# Side-chain choices in a minibinder against a bacterial heme-binding protein

The starting design was a 72-residue minibinder that lay along a strand of its target, a heme-binding protein from Gammaproteobacteria, with a helix resting on a neighbouring target helix. All structures and binding effects were computed with a model, not measured.

Target sequence: MAEQAMAAAEAESRANNWNLTIVIADAEGVPVMVHRMDGASARTFDIAMRKVHVVTETGLSSGEYGRRLQAGEIAEVENGVTFAGGVPIMQNGERIGAITSSGARGIEDEQVSLAGAAAIGS

Starting binder sequence: ESSYNPEIIDLLRALIEKSKSGVTVVFPYDGGPVYIIADDSLSEAEKKEIAEKIRAAYLAGLARLAAEAAAQ

Co-folded model of the target and the binder:
Amino acid sequence: MAEQAMAAAEAESRANNWNLTIVIADAEGVPVMVHRMDGASARTFDIAMRKVHVVTETGLSSGEYGRRLQAGEIAEVENGVTFAGGVPIMQNGERIGAITSSGARGIEDEQVSLAGAAAIGS
Amino acid sequence: ESSYNPEIIDLLRALIEKSKSGVTVVFPYDGGPVYIIADDSLSEAEKKEIAEKIRAAYLAGLARLAAEAAAQ
Repeated sequence: MAEQAMAAAEAESRANNWNLTIVIADAEGVPVMVHRMDGASARTFDIAMRKVHVVTETGLSSGEYGRRLQAGEIAEVENGVTFAGGVPIMQNGERIGAITSSGARGIEDEQVSLAGAAAIGS
Repeated sequence: ESSYNPEIIDLLRALIEKSKSGVTVVFPYDGGPVYIIADDSLSEAEKKEIAEKIRAAYLAGLARLAAEAAAQ
């Protein structure tokens, strides 16, 4: 399951010529699979993991978290980031994990993560 | 606090910094071997050593969580 999500995310990233770090984590935020693409900096891993932390703590995408924090609607997550690019993996209405990407603009990172999440289902 | 295991994160960061090309790390669900798939930037011996360190940190983290759950 994680391999299918990773393959879909990589394909989306390659189709757009982005070089990203992609992380898949379980519902507790423990890494299941980490892929740093050639051309993605090591710093992108740190950022991707902070997106995992945000999704795990809030149940929200990192983009939605960032929007709600800016609007004063949610408390700040310690060690989090407000950048888009991380999304929950949903199955039968339940959050079973997260997929996060870093290395391009936040919305582009999110596009890649959504492609990966779609491979697992919803 | 399972999403922030500093030992695993530090080992992954070091691996990623040492690998000059793409790298994939796979964590099995039940404590089996960690797999590292990397281009020619790392030798098989280096990958084996790093994988064993990551696996050890992962299992230690699981043991800590189990101990905390039992203490509740």

Binder residues Val23, Val25 and Phe27 formed backbone hydrogen bonds with target Arg36, Val34 and Val32, respectively, pairing the two strands. From the binder's first helix, Leu12 and Ile16 packed against target Phe45, and Arg13 formed a salt bridge with target Asp46. The second helix reached target Val30 through Tyr58.

Each mutant was made from the running best, initially this design, and compared with it. Residues belong to the binder unless marked as the target's.

## 1. Ser2Asp, Val23Ser and Val25Ile

Loop residue Ser2 had no lasting target contact, while the two valines paired with target Arg36 and Val34. The mutant was predicted to bind more weakly and was set aside. The model could not place it reliably. Strand pairing may have suffered, but no single mutation could be blamed.

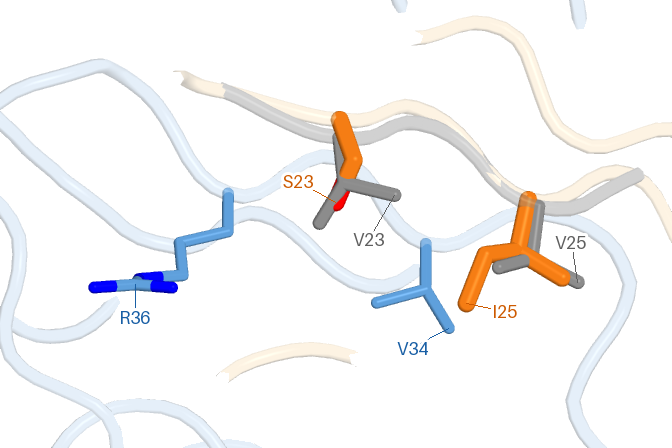
Val23Ser and Val25Ile beside target Val34 and Arg36, with old side chains gray, new ones orange and target residues blue. Throughout, dashed lines are the polar contacts of just the one model drawn; the discussion ignores those that don't recur across predictions.

## 2. Ile16Glu and Val26Ile

Ile16 rested on target Arg36, Ala42 and Phe45, and strand residue Val26 on target Met33. Predicted binding was reduced, and no dependable pose emerged. Placing a carboxylate in a largely nonpolar patch was a plausible cause, although Val26Ile may have contributed.

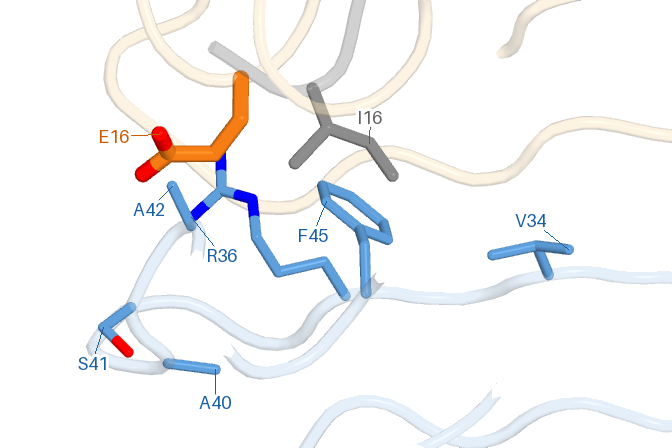
Ile16Glu among target Val34, Arg36, Ala42 and Phe45.

## 3. Ile16Ala

Besides packing, Ile16 made a backbone hydrogen bond to target Arg36. Alanine was predicted to be tolerated, and the running best stayed the same. Ala16 lost that bond but touched the same three target residues, while Tyr4 gained hydrogen bonds to target Asp46 and Arg50. A small nonpolar side chain apparently sufficed in this setting.

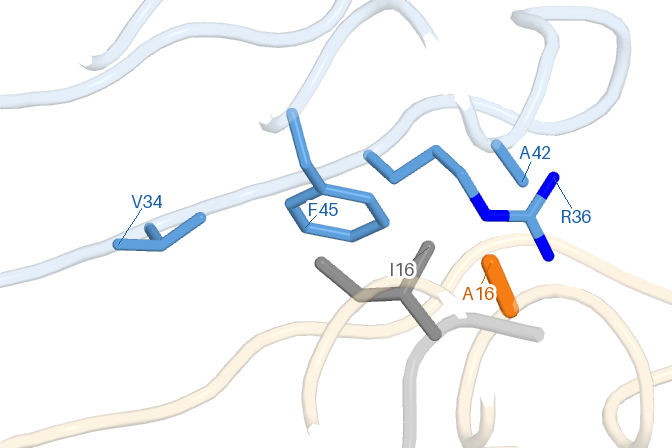
Ile16Ala with target Val34, Arg36, Ala42 and Phe45.

## 4. Leu12Glu

Leu12, in the first helix, lay against target Phe45. This mutant underperformed severely in silico and had no reliable pose. The likely reason was that glutamate would have to shed water against an aromatic ring that could not compensate its charge.

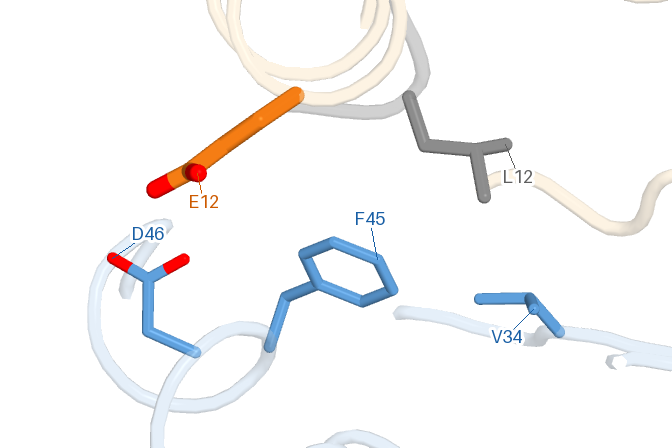
Leu12Glu, laid onto the earlier design's pose, near target Val34, Phe45 and Asp46.

## 5. Glu1Ser and Tyr58His

Glu1, at the N-terminus, had no persistent contact, and Tyr58 leaned on target Val30. Predicted binding improved, and both mutations entered the running best. Ser1 grazed target Glu57, and His58 grazed target Val30 and Pro31. Tyr4 now packed against those two loop residues, and Leu62 against target Val30. Either this repacking or the removal of a negative charge near target Glu57 could have helped.

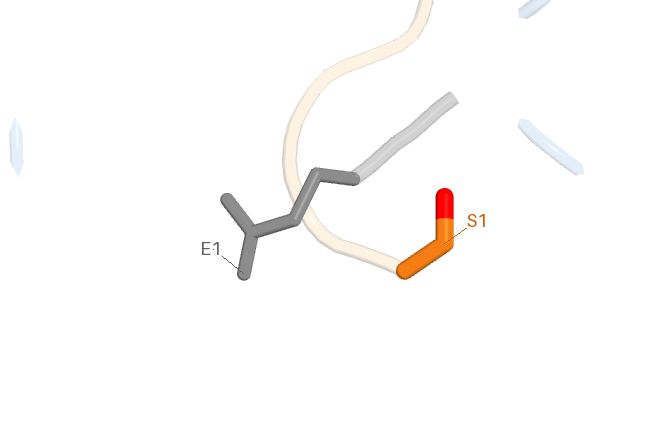
Glu1Ser, with no target residue close enough to be drawn.

## 6. Tyr4Val and Leu62Ala

Tyr4, in the N-terminal loop, covered target Val30 and Pro31, and Leu62, in the second helix, also met target Val30. Together the mutations were predicted to be damaging. Val4 touched target Gly29 instead, and Ala62 made no stable contact, suggesting that the shorter side chains left this nonpolar loop less well covered.

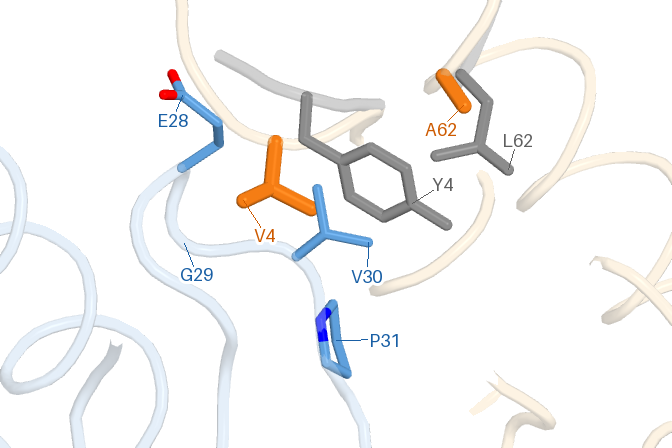
Tyr4Val and Leu62Ala beside target Glu28, Gly29, Val30 and Pro31.

## 7. Ser19Glu, Phe27Trp and Leu62Ile

Loop residue Ser19 bonded through its backbone to target Arg36, Phe27 sat on target Pro31 and Val32, and Leu62 touched target Val30. By the model, the mutant was far less likely to bind. Without a trustworthy pose, contacts could not show which mutation mattered.

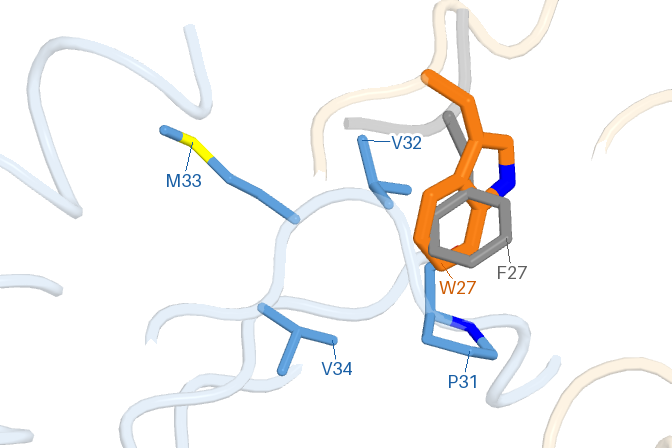
Phe27Trp alongside target Pro31, Val32, Met33 and Val34.

## 8. Tyr4Met

Tyr4 lay over target Val30 and Pro31. With methionine, predicted binding was essentially unchanged, and tyrosine was retained. Met4 packed against target His53 instead, so one contact may have substituted for another.

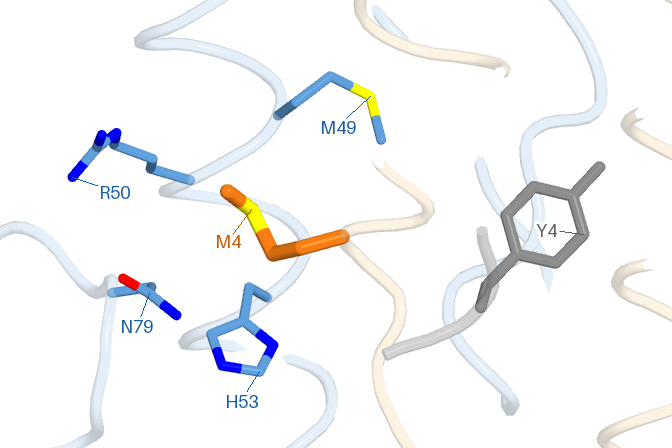
Tyr4Met near target Met49, Arg50, His53 and Asn79, with the old binder laid onto the new pose.

## 9. Phe27Asp

Phe27 combined strand pairing with packing against target Pro31 and Val32. Aspartate reduced predicted binding. It kept the backbone bond and packing with target Val32 but lost target Pro31, which Ile9 and Leu12 now touched in place of Tyr4. Ile16 also lost its bond to target Arg36. A short, charged group was probably a poor substitute for a ring on this nonpolar surface.

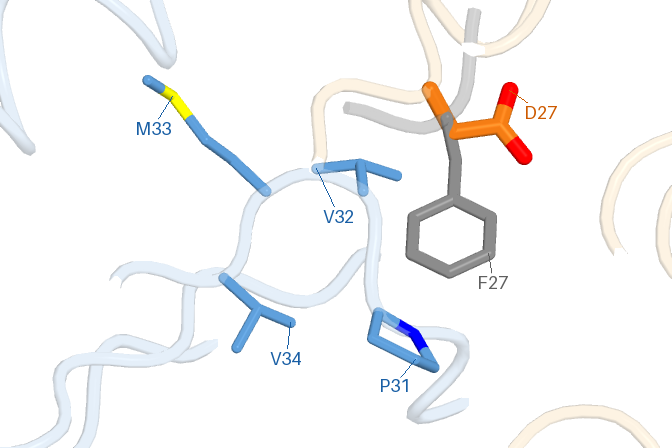
Phe27Asp facing target Pro31, Val32, Met33 and Val34.

## 10. Ser21Gly

Ser21, in the loop before the strand, made a backbone hydrogen bond to target Arg36. The mutant was predicted to bind more tightly and became the running best. Gly21 made the same bond, so contacts did not explain the gain. Glycine adopts backbone angles that other residues find difficult, and may have eased the turn.

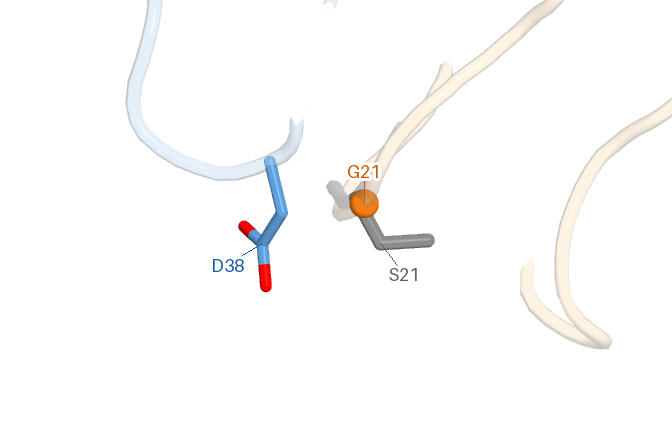
Ser21Gly near target Asp38.

## 11. Ser1Met, Tyr4Phe and Ala60Gly

Ser1 brushed target Glu28 and Glu57, Tyr4 covered target Val30 and Pro31, and Ala60, in the second helix, had no regular contact. Predicted binding fell sharply. Met1 still brushed target Glu57, Phe4 moved to target Arg50, His53 and Asn79, and Arg13 lost its packing against target Phe45 and Asp46. Glycine may also have loosened the helix, but the effects could not be separated.

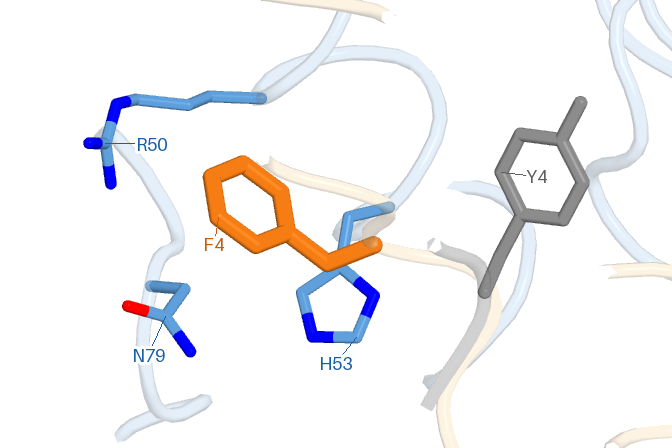
Tyr4Phe near target Arg50, His53 and Asn79, with the old binder laid onto the new pose.

## 12. His58Thr

His58 made only glancing contact with target Val30 and Pro31. Threonine was predicted to be highly damaging. It skimmed only target Val30, Tyr4 left that loop for target His53 and Asn79, and Arg13 came off target Phe45. Position 58 thus seemed to matter through its influence on other residues' packing.

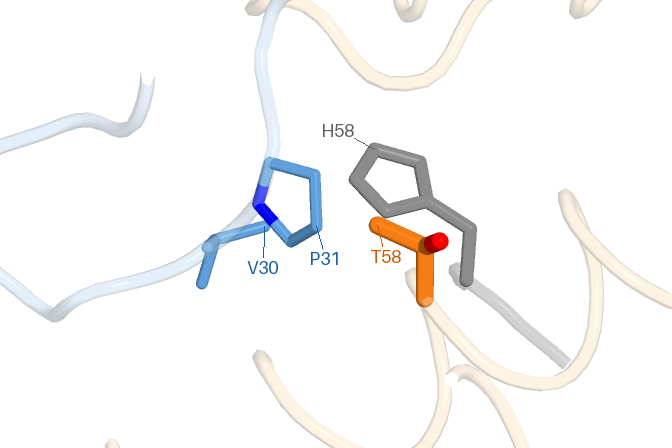
His58Thr beside target Val30 and Pro31.

## 13. Ile9Tyr, Tyr29Arg and Ile54Leu

Ile9, in the first helix, touched target Met49, while Tyr29 in a loop and Ile54 in the second helix had no sustained contacts. The mutant outperformed the running best in silico, and all three mutations were carried forward. Tyr9 spanned target Phe45, Asp46 and Met49 and hydrogen-bonded to the aspartate, and Arg13 gained target Ala42. Arg29 and Leu54 stayed uninvolved, making tyrosine the likeliest contributor, though it was not tested alone.

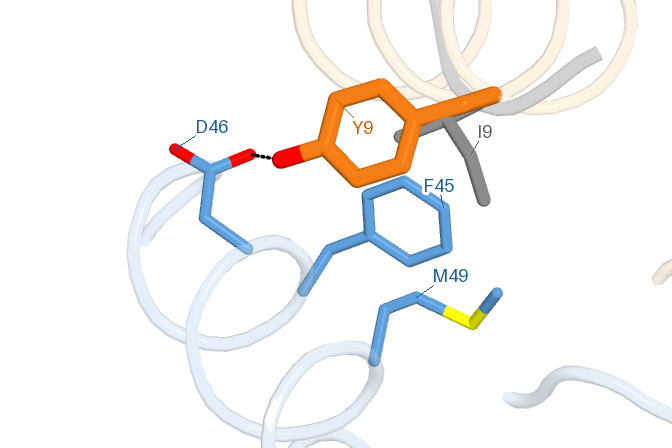
Ile9Tyr with target Phe45, Asp46 and Met49.

## 14. Ile8Leu

Ile8, in the first helix, only just reached target Pro31. The mutation was predicted to be advantageous and joined the running best. Leu8 packed properly against the proline, probably because leucine branches farther from the backbone. Leucine also tends to favor helices more than isoleucine does.

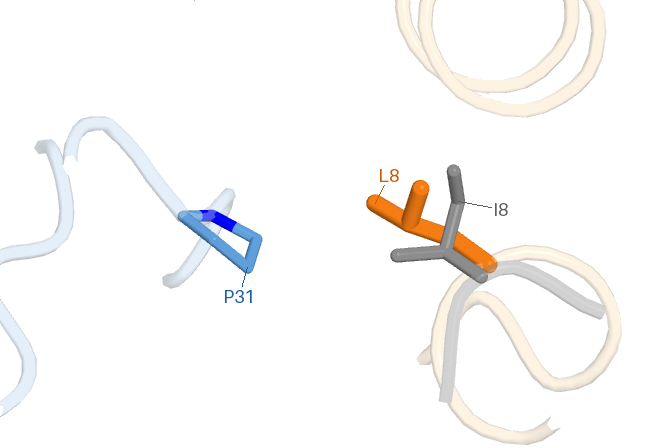
Ile8Leu next to target Pro31.

## 15. Ile16Ala and Val23Ser

Ile16 contacted target Arg36, Ala42 and Phe45, and Val23 paired with target Arg36. The mutant was predicted to bind much more weakly. That packing and pairing persisted, and Ser23 added a backbone bond to target His35. However, Ala16 lost its bond to target Arg36, and Tyr9 left target Phe45 and Asp46. Alanine's earlier tolerance pointed to Val23Ser or the combination, although the surrounding design had since changed.

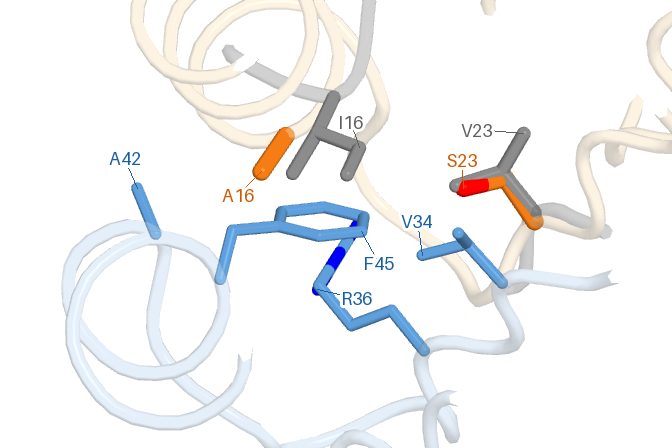
Ile16Ala and Val23Ser with target Val34, Arg36, Ala42 and Phe45.

## 16. Val23Tyr

Val23 met target Arg36 backbone to backbone. Tyrosine made binding less likely, by the model. Tyr23 kept the pairing, packed against target Arg36 and added a backbone bond to target His35, but Tyr9 lost target Asp46 and Arg13 lost target Phe45. The local gains apparently came at the first helix's expense.

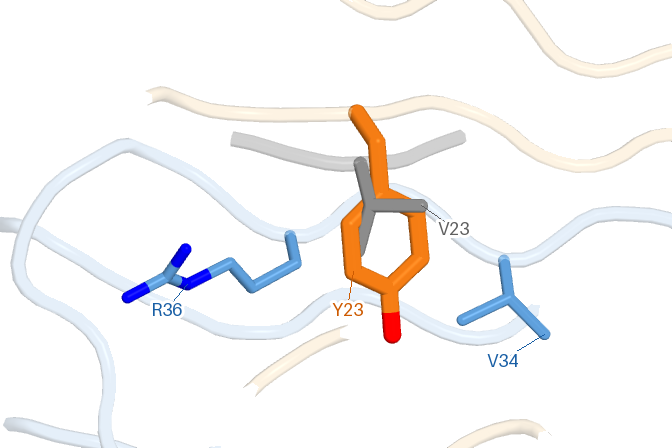
Val23Tyr beside target Val34 and Arg36.

## 17. Arg13Tyr

Arg13 lay across target Ala42, Phe45 and Asp46, forming a salt bridge with the last. Predicted binding stayed about the same, and arginine was kept. Tyr13 touched only target Ala42 and Phe45, suggesting that the salt bridge was dispensable when a ring supplied the packing.

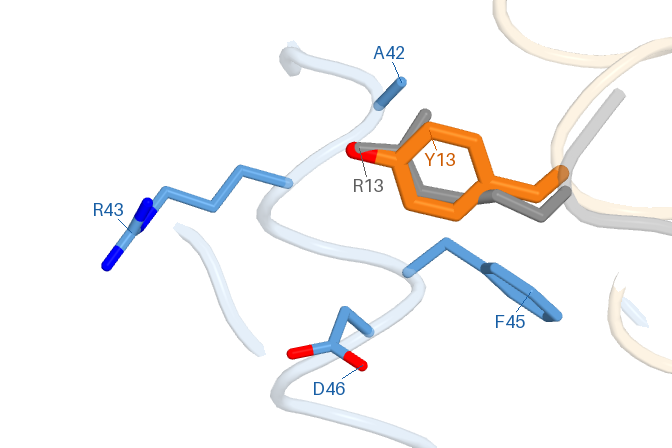
Arg13Tyr facing target Ala42, Arg43, Phe45 and Asp46.

## 18. Phe27Trp

Phe27 rested on target Pro31 and Val32. With tryptophan, predicted binding was greatly reduced. Trp27 kept these contacts and the backbone bond, and even reached target Val34, so contacts alone did not explain the result. The larger ring may have fitted only with strain.

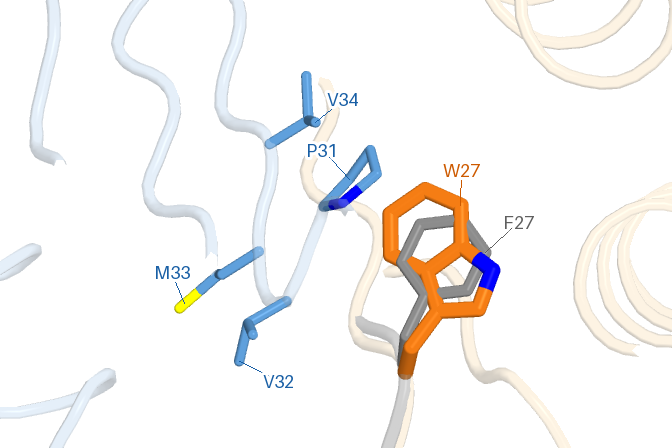
Phe27Trp with target Pro31, Val32, Met33 and Val34.

## 19. Tyr9Leu and Phe27Tyr

Tyr9 engaged target Phe45, Asp46 and Met49, and Phe27 engaged target Pro31 and Val32. The mutant underperformed in silico by a wide margin. Leu9 retained only target Met49, Arg13 lost target Ala42, and Tyr27 reproduced phenylalanine's contacts. Losing the ring and hydroxyl at position 9 was a plausible cause, though the added hydroxyl at 27 could also have been costly.

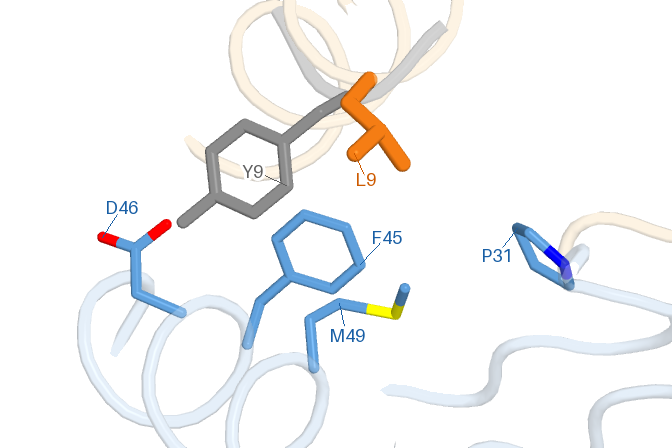
Tyr9Leu with target Pro31, Phe45, Asp46 and Met49.

## The final design and what the target favors

The overall best was mutant 14, predicted to bind far more tightly than the start. It carried Glu1Ser, Ile8Leu, Ile9Tyr, Ser21Gly, Tyr29Arg, Ile54Leu and Tyr58His.

Final binder sequence: SSSYNPELYDLLRALIEKSKGGVTVVFPRDGGPVYIIADDSLSEAEKKEIAEKLRAAHLAGLARLAAEAAAQ

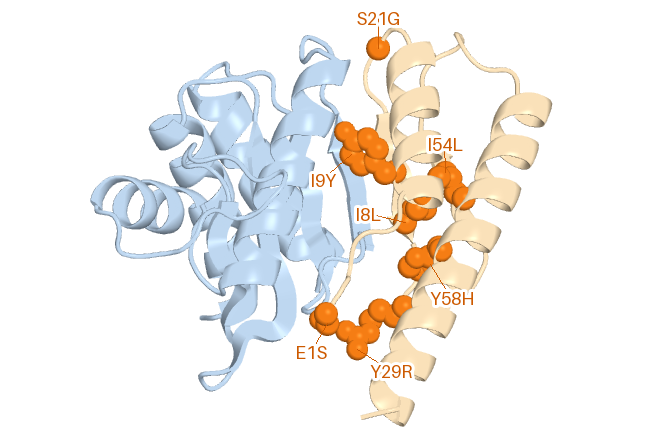
The final complex, with the target pale blue, the binder pale orange and side chains that differ from the start as orange spheres.

The predictions favored a binder whose residues 23 to 27 paired with the target strand from Val32 to Arg36, with glycine at 21, valine at 23 and phenylalanine at 27. On the first helix, they favored leucine at 8 against target Pro31, nonpolar residues at 12 and 16 against target Phe45, and probably tyrosine at 9 to reach target Asp46. Position 13 accepted arginine or tyrosine. Near target Val30, the preferred arrangement included His58, Leu62 and Tyr4, though methionine was tolerated at 4.

The predictions argued against acidic residues at 12 and 27, tryptophan at 27, tyrosine at 23 and threonine at 58. Glutamate at 16 and serine at 23 were also suspect, but appeared only in combinations. Extra contacts alone did not improve predicted binding: the model seemed to prefer side chains that let the binder's strand and first helix sit on the target together.